The starting design was a 92-residue minibinder that laid its β-sheet across a helix and the preceding loop of its target, a dTTP/UTP pyrophosphatase from Bacillota.

Target sequence: MMLILASGSPRRREILTMLGYSYEVCPANTDETLELDIPPDVAVAVLAKRKALAVAAQRPGDTVLGSDTLVYCGGTVLGKPAGPEEAKAMLRLLSGKIHQVYTGVAVVQGNREEVQVTISDVKFLPLTEQEIERYVATGEPLDKAGAYAVQGRGSALIESICGDFFAIMGLPSASVVRTLRAFGVEPDESLF

Starting binder: SKKELTILGILPKKDEKTGEIKYVYVDGLVDGKLPLFRLYLENGKLMVKKNNKEPAREFNLTEEKKILKRSKDPKDMEELAEKILNEILEQE

Modelled complex:
């Protein structure tokens, strides 16, 4: 029995490695298009589960962890920016406001499955155009939902967080550890 | 030939103030495609929304409306969703 991360995200790999898990990466190649406007909590749950199920179908003896993350501000879902100009537009939208980060997690082992959603509040400092231009010029925001990294240089833009820092980064670390334990999956040298 | 539907998940969404089910989201798999449907009651009619572009379709399934509104058993919701979605897929 092997733990499989159904994600190519470097941040999610970093979190699982930090937590001490032995795991294999098998990115899910699923269609993430949703043709229907749905609440962000439903969306991350659906997408996380689709990723986990797609990989689990190929790995029936293993435990599969899938995940999805959405940034939600003022009724608008913010995905990965298409380029630097969209990244700047997203940062202008987030500037000086509280937004939510929704993180869906799905664990699948045989016929057993668990799906969870974690919601975290993030408040940005008011940003100047120069700060936005210089941050986007680093390249850090270009592959991230909402055009920022909570754990990187983007941390300088954040006034406060209420919720799970690691969920904002890509996986709710405490929730993931407890869920995987309930499925009989432990990290090397478990704390429990 | 008949398309096969697999239900990947059923996600009820409750109104937080009343606790009543407002929408039921059904995640499906048909011929490698991943349709997502919204089921709900509107003016006592069972409605199915398939995508943002097409209008919701009315379904005249009187007994099945009771399942959507009253049942707490996930199997009842899954059977309802399968019945509705199979009928939609056969019409298309």
């Amino acid at each position: 029995m092997m733990l499989i991360l159904a994600s190519g995200s470097p941040r999610r790999r970093e979190i699982l490695t930090m937590l001490g898990y032995s795991y294999e990466v098998c990115p899910a190649n699923t269609d993430e298009t949703l043709e229907l406007d749905i609440p962000p909590d439903v969306a991350v749950a659906v997408l996380a589960k689709r990723k986990a199920l797609a990989v689990a179908a190929q790995r029936p003896g293993d435990t599969v962890l899938g995940s999805d993350t959405l940034v939600y501000c003022g009724g608008t879902v913010l995905g990965k920016p298409a380029g630097p100009e969209e990244a700047k537009a997203m940062l202008r939208l987030l500037s000086g406001k509280i937004h939510q980060v929704y993180t869906g997690v799905a664990v699948v082992q045989g016929n057993r499955e668990e799906v969870q959603v974690t919601i975290s509040d993030v408040k940005f400092l008011p940003l100047t155009e120069q700060e936005i231009e210089r941050y986007v010029a680093t390249g850090e925001p270009l592959d991230k939902a909402g055009a920022y990294a909570v754990q990187g240089r983007g941390s300088a833009l954040i006034e406060s967080i209420c919720g799970d820092f690691f969920a904002i980064m890509g996986l709710p670390s405490a929730s993931v550890v407890r869920t995987l334990r309930a499925f009989g999956v432990e990290p090397d040298e478990s704390l429990f | 030939s008949k398309k096969e539907l697999t239900i990947l998940g059923i996600l009820p969404k409750k109104d937080e103030k009343t606790g009543e089910i407002k929408y039921v989201y059904v995640d499906g798999l048909v011929d490698g495609k991943l349709p997502l449907f919204r089921l709900y009651l509107e003016n006592g009619k069972l409605m199915v929304k398939k995508n943002n572009k097409e209008p919701a379709r009315e379904f005249n399934l009187t007994e099945e409306k009771k399942i959507l509104k009253r049942s707490k058993d996930p199997k009842d919701m899954e059977e309802l969703a399968e019945k509705i979605l199979n009928e939609i897929l056969e019409q298309e």

Every structure here was predicted, and every verdict on binding was computed from those structures rather than measured.

Along the target helix, binder Leu8 rested on Leu53 and made a backbone hydrogen bond to Lys49, while binder Leu11 lay against Val46. Binder Lys13 and Asp27 formed salt bridges with target Asp41 and Arg50, respectively. Binder Tyr25 covered target Ile38, Pro39 and Val42, where loop meets helix, and binder Asn52 hydrogen-bonded to the target loop at Glu35 and Asp37.

## Round 1: N52S

N52S appeared to impair predicted binding. From its binder loop, Asn52 had lain against target Leu36 and hydrogen-bonded to the backbone of Glu35 and Asp37, as well as the Asp37 side chain. Serine is probably too short to span that network, though the variant could not be placed reliably enough to tell. Asn52 stayed.

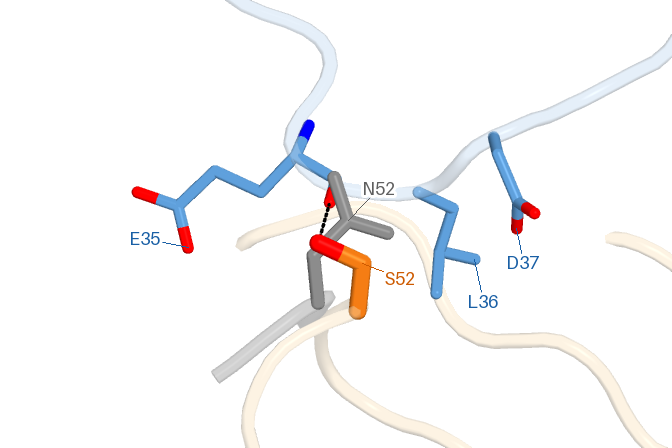
N52S beside target Glu35, Leu36 and Asp37, with the old side chain gray, the new one orange and target residues blue. These views use one predicted model apiece and draw its polar contacts as dashes; the discussion ignores those that don't recur across predictions.

## Round 2: P35K

Once the binder carried P35K, its predicted affinity rose sharply. Pro35, in the third strand, had only grazed target Arg50, whereas lysine formed a salt bridge with target Glu35. Neighboring binder Leu34 lost its backbone hydrogen bond to Arg50. The new charge pair may have helped, as may relieving a strand of proline, which fits poorly in sheets. This became the best design so far.

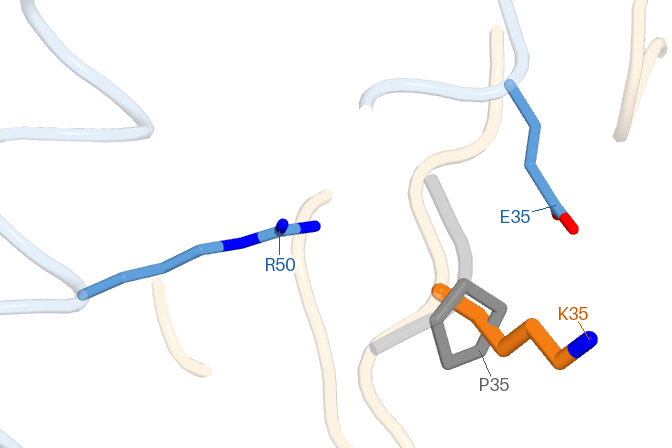
P35K with target Glu35 and Arg50.

## Round 3: L11Y

With L11Y, computed binding came out stronger than for the best design so far. In that design, Leu11 on the first strand merely brushed target Val42, Ala45 and Val46. Tyrosine settled against them, suggesting that a broad ring covers this nonpolar face of the helix better. The substitution was kept, although the bridge from binder Lys35 to target Glu35 dropped out.

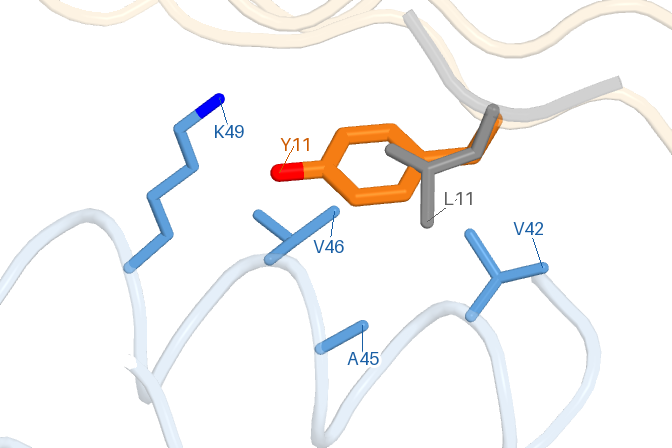
L11Y with target Val42, Ala45, Val46 and Lys49.

## Round 4: F59I+D76E

Edited by F59I+D76E, the binder was expected to bind more strongly. Neither binder position 59, in a loop, nor 76, in the second helix, kept up contact with the target before or after. The contacts do not explain the gain, and neither substitution can be credited alone. Both were carried forward.

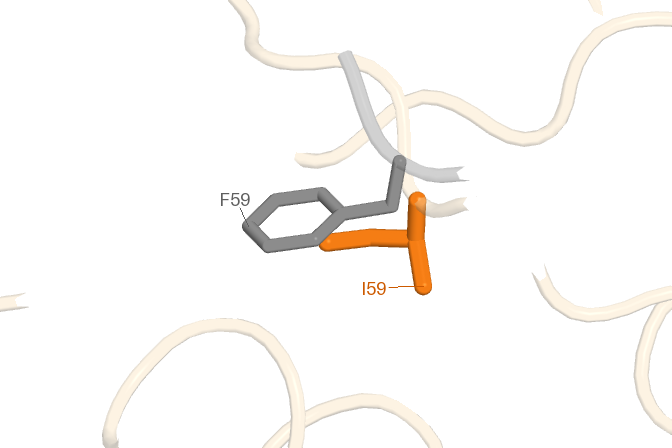
F59I, with no target residue near enough to draw.

## Round 5: G9N+K35E

Frankly, the G9N+K35E mutant looked like a step backward in the prediction. Binder Asn9 leaned on target Lys49, which glycine had hardly reached, while binder position 35 lost its faint contact with target Glu35. Placing one glutamate near another could be repulsive, but the new bulk at position 9 might also have been costly. Neither was kept.

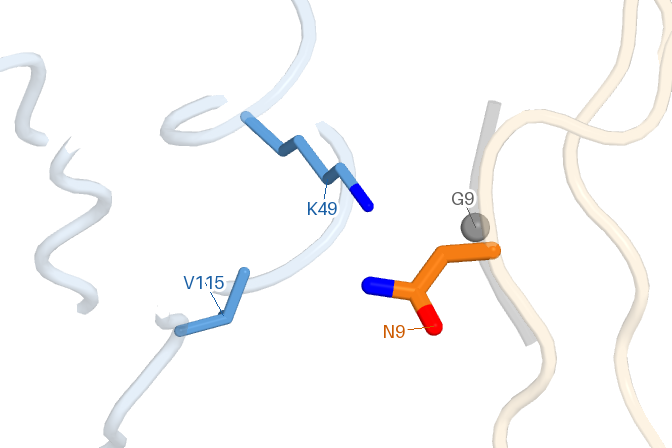
G9N with target Lys49 and Val115.

## Round 6: G9N+L34Q

Per the model, binding after G9N+L34Q moved downward from the best design so far. Binder Asn9 both touched and hydrogen-bonded to target Lys49, and binder Gln34 lay on target Arg50 as leucine had. Binder Leu36 shifted off target Ile38 onto target Leu34 and Val46. Its presence in both weaker pairs casts suspicion on G9N, although neither pair isolated it. The variant was dropped.

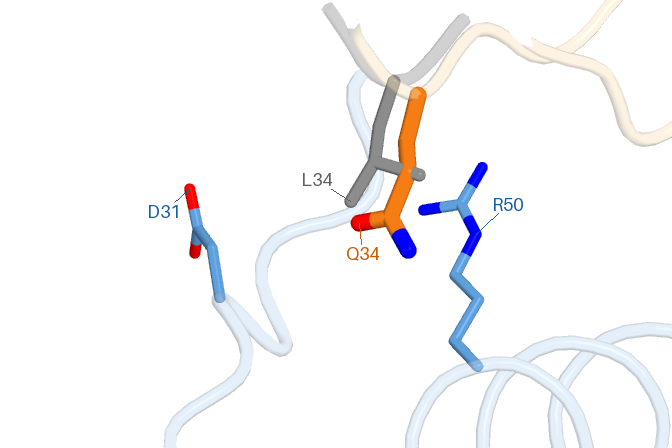
L34Q with target Asp31 and Arg50.

## Round 7: L34E

L34E appeared to have no real effect on predicted binding. The glutamate, on the third strand, stayed against target Arg50 and added a salt bridge to it, plus a hydrogen bond to the backbone of target Asp31. The cost of stripping water from a carboxylate may have offset these gains. Binder Leu34 was retained.

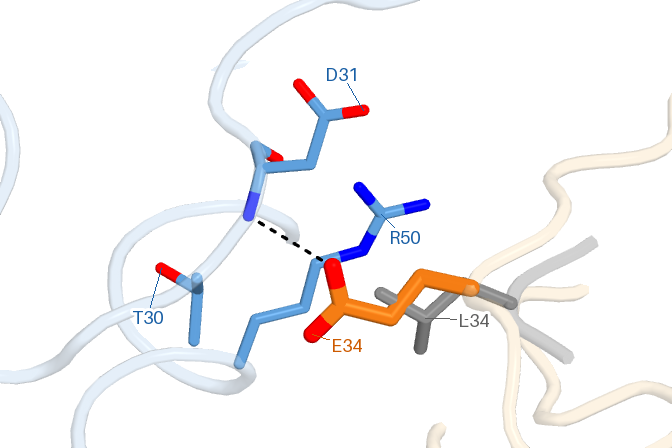
L34E with target Thr30, Asp31 and Arg50.

## Round 8: Y11W

When the binder carried Y11W, its computed affinity held steady. Tryptophan covered target Val42, Ala45 and Val46 as tyrosine had, and extended to target Lys49. Tyrosine presumably already covered the useful part of this patch, and it remained in place.

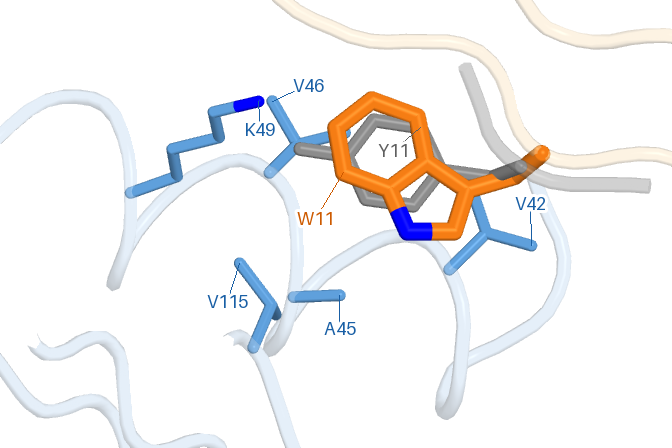
Y11W with target Val42, Ala45, Val46, Lys49 and Val115.

## Round 9: R38A+K65F

With R38A+K65F, modelled binding came out stronger than for the best design so far. Binder Arg38, on the third strand, had rested on target Leu36 and hydrogen-bonded to the backbone of Asp37; alanine only skimmed that leucine. Meanwhile, binder Asn52 gained packing against target Asp37, and binder Lys35 regained its bridge to Glu35. Position 65, in the binder's first helix, made no lasting target contact with either side chain. Trimming the arginine may have let its neighbors settle onto the loop, but the two substitutions were not separated. Both were kept.

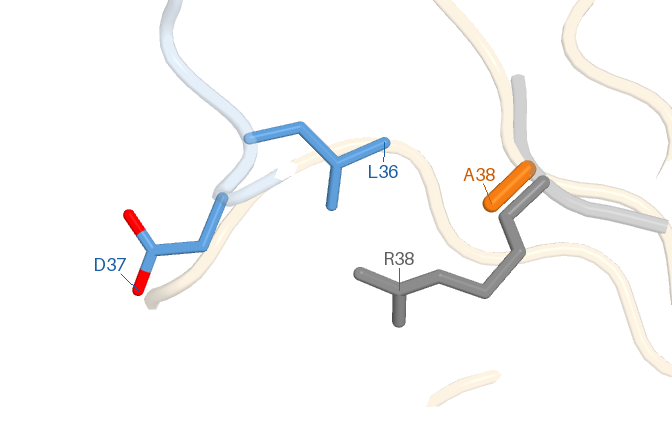
R38A with target Leu36 and Asp37.

## Round 10: F37V

After F37V, the binder was predicted to bind about as strongly as before. Either side chain at this third-strand position made only glancing contact with target Leu36, so the ring probably contributed little there. Binder Asp27 came away from target Val46 and binder Lys35 lost its salt bridge, without evident cost. Phe37 stayed.

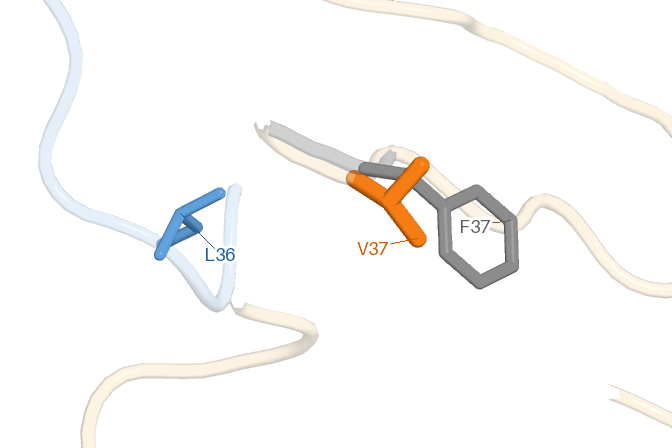
F37V with target Leu36.

## Round 11: Y25R+K49R

The Y25R+K49R mutant honestly looked like a large step backward in the model. Binder Tyr25, on the second strand, had covered target Ile38, Pro39 and Val42, and binder Lys49, on the fourth, had lain against target Leu36. The variant found no dependable docking position, so its contacts could not be read. A charge on the tyrosine's nonpolar patch is a plausible cause, though K49R may have contributed. Both were discarded.

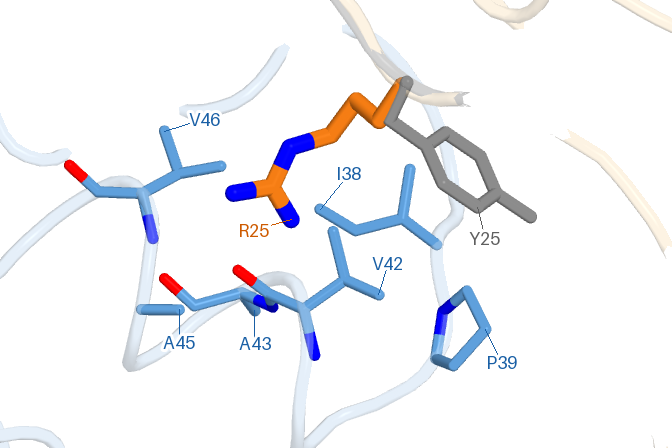
Y25R, laid onto the earlier design's pose, with target residues including Ile38, Pro39, Val42 and Val46.

## Round 12: Y25E

By the model's account, binding after Y25E fell far below that of the best design so far. Again the binder's placement was uncertain, and this time position 25 alone was responsible. Target Ile38, Pro39 and Val42 likely need a broad nonpolar partner and offer a buried charge nothing in return, which would fit the arginine result too. Tyr25 was retained.

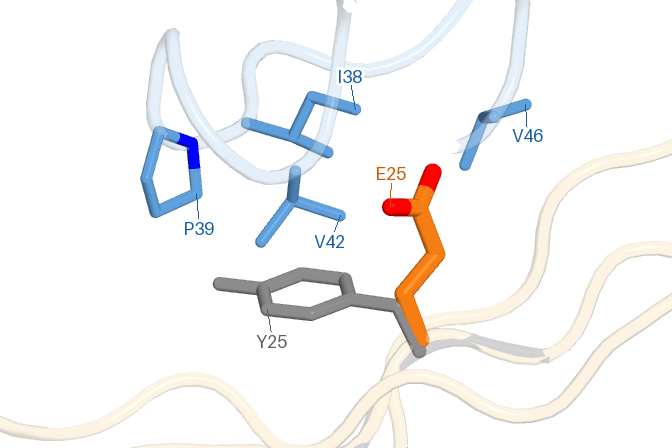
Y25E, laid onto the earlier design's pose, with target Ile38, Pro39, Val42 and Val46.

## Round 13: Y11F+L34Q

Y11F+L34Q appeared to leave predicted binding essentially unchanged. Binder Phe11 held on to target Ala45 and Val46 while trading Val42 for Lys49. Binder Gln34 stayed on target Arg50 and hydrogen-bonded to the Asp31 backbone, and binder Lys35 lost its bridge. Unless opposing effects cancelled, the tyrosine hydroxyl was dispensable and glutamine was tolerated. The pair was not adopted.

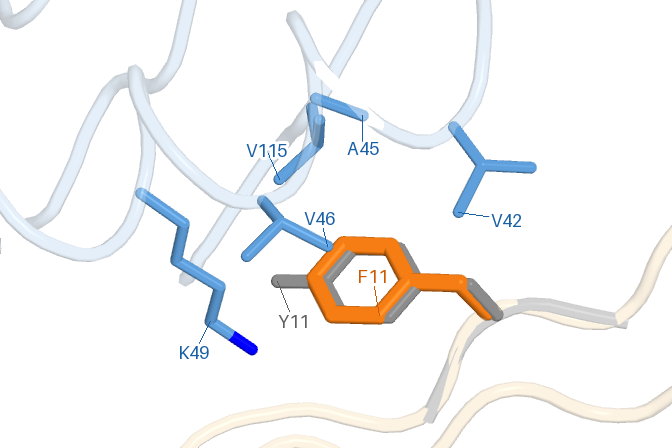
Y11F with target Val42, Ala45, Val46, Lys49 and Val115.

## Round 14: K13L+N52S

With the binder carrying K13L+N52S, its expected affinity fell. Binder Lys13 had stretched along target Pro39, Asp41 and Val42, pairing its charge with Asp41; leucine kept only Pro39. Binder Ser52 still hydrogen-bonded to the backbone of target Glu35 but let go of Leu36 and Asp37. Elsewhere, binder Tyr11 slipped off target Val42, and binder Leu36 met the target's own Leu36. N52S had already hurt by itself, so the share owed to K13L is unclear. Neither was kept.

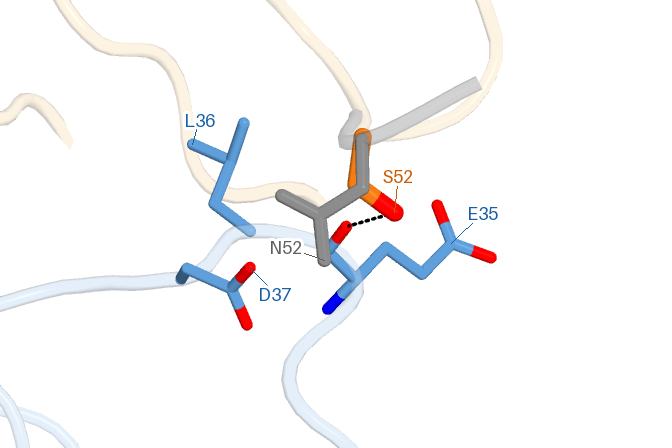
N52S with target Glu35, Leu36 and Asp37.

## Round 15: L34P

With L34P, computed binding came out about equal to the best design so far. Proline sat against target Arg50 as leucine had, while binder Lys35 again lost its bridge. Every side chain tried at binder position 34 kept that contact with Arg50, which may explain the site's tolerance. Leucine stayed.

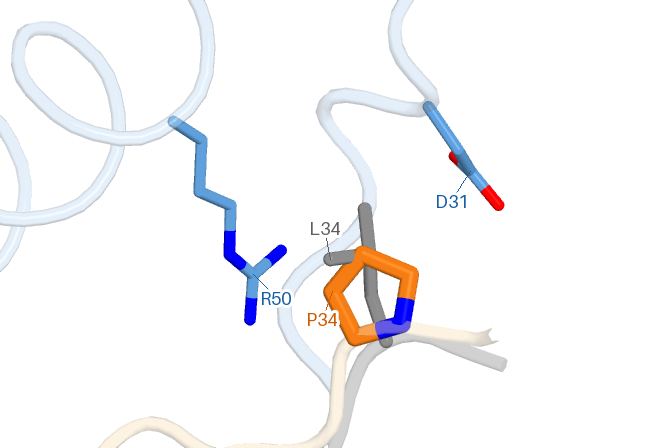
L34P with target Asp31 and Arg50.

## The final design and what the target wants

The best design overall came from round 9 and carried L11Y+P35K+R38A+F59I+K65F+D76E. It was predicted to bind far better than the start, with a confidently modelled interface.

Final binder: SKKELTILGIYPKKDEKTGEIKYVYVDGLVDGKLKLFALYLENGKLMVKKNNKEPAREINLTEEFKILKRSKDPKEMEELAEKILNEILEQE

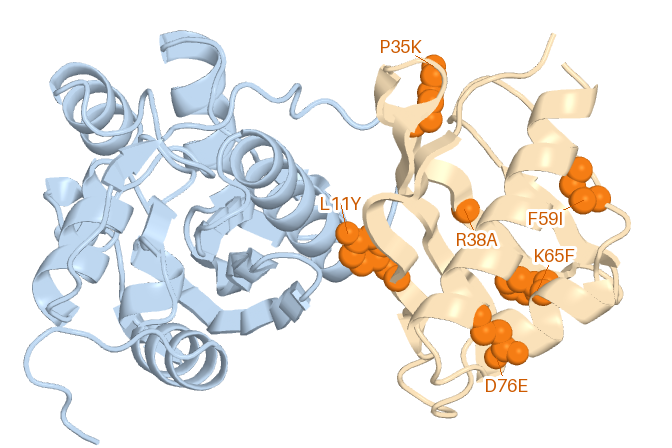
The final complex, with the target pale blue, the binder pale orange and side chains that differ from the start as orange spheres.

The predictions favor aromatic cover for the target's nonpolar surface: binder Tyr25 over Ile38, Pro39 and Val42, and a ring at binder position 11 over Ala45 and Val46, with no advantage in going larger than tyrosine. Against the acidic target loop, they favor asparagine over serine at binder position 52 and lysine over proline at 35, although that lysine's salt bridge came and went. Binder Lys13 and Asp27 complement target Asp41 and Arg50, and binder Leu8 and Leu36 add nonpolar packing, but none of these was tested alone.

Binder position 34 accepted varied chemistry, and extra polar bonds there brought no predicted gain. Binder Ala38 with Phe65, and Ile59 with Glu76, are supported only as pairs. Above all, the predictions argue against replacing binder Tyr25 with a charged residue. They also disfavor shortening Asn52 and, less certainly, putting asparagine at binder position 9 or glutamate at 35.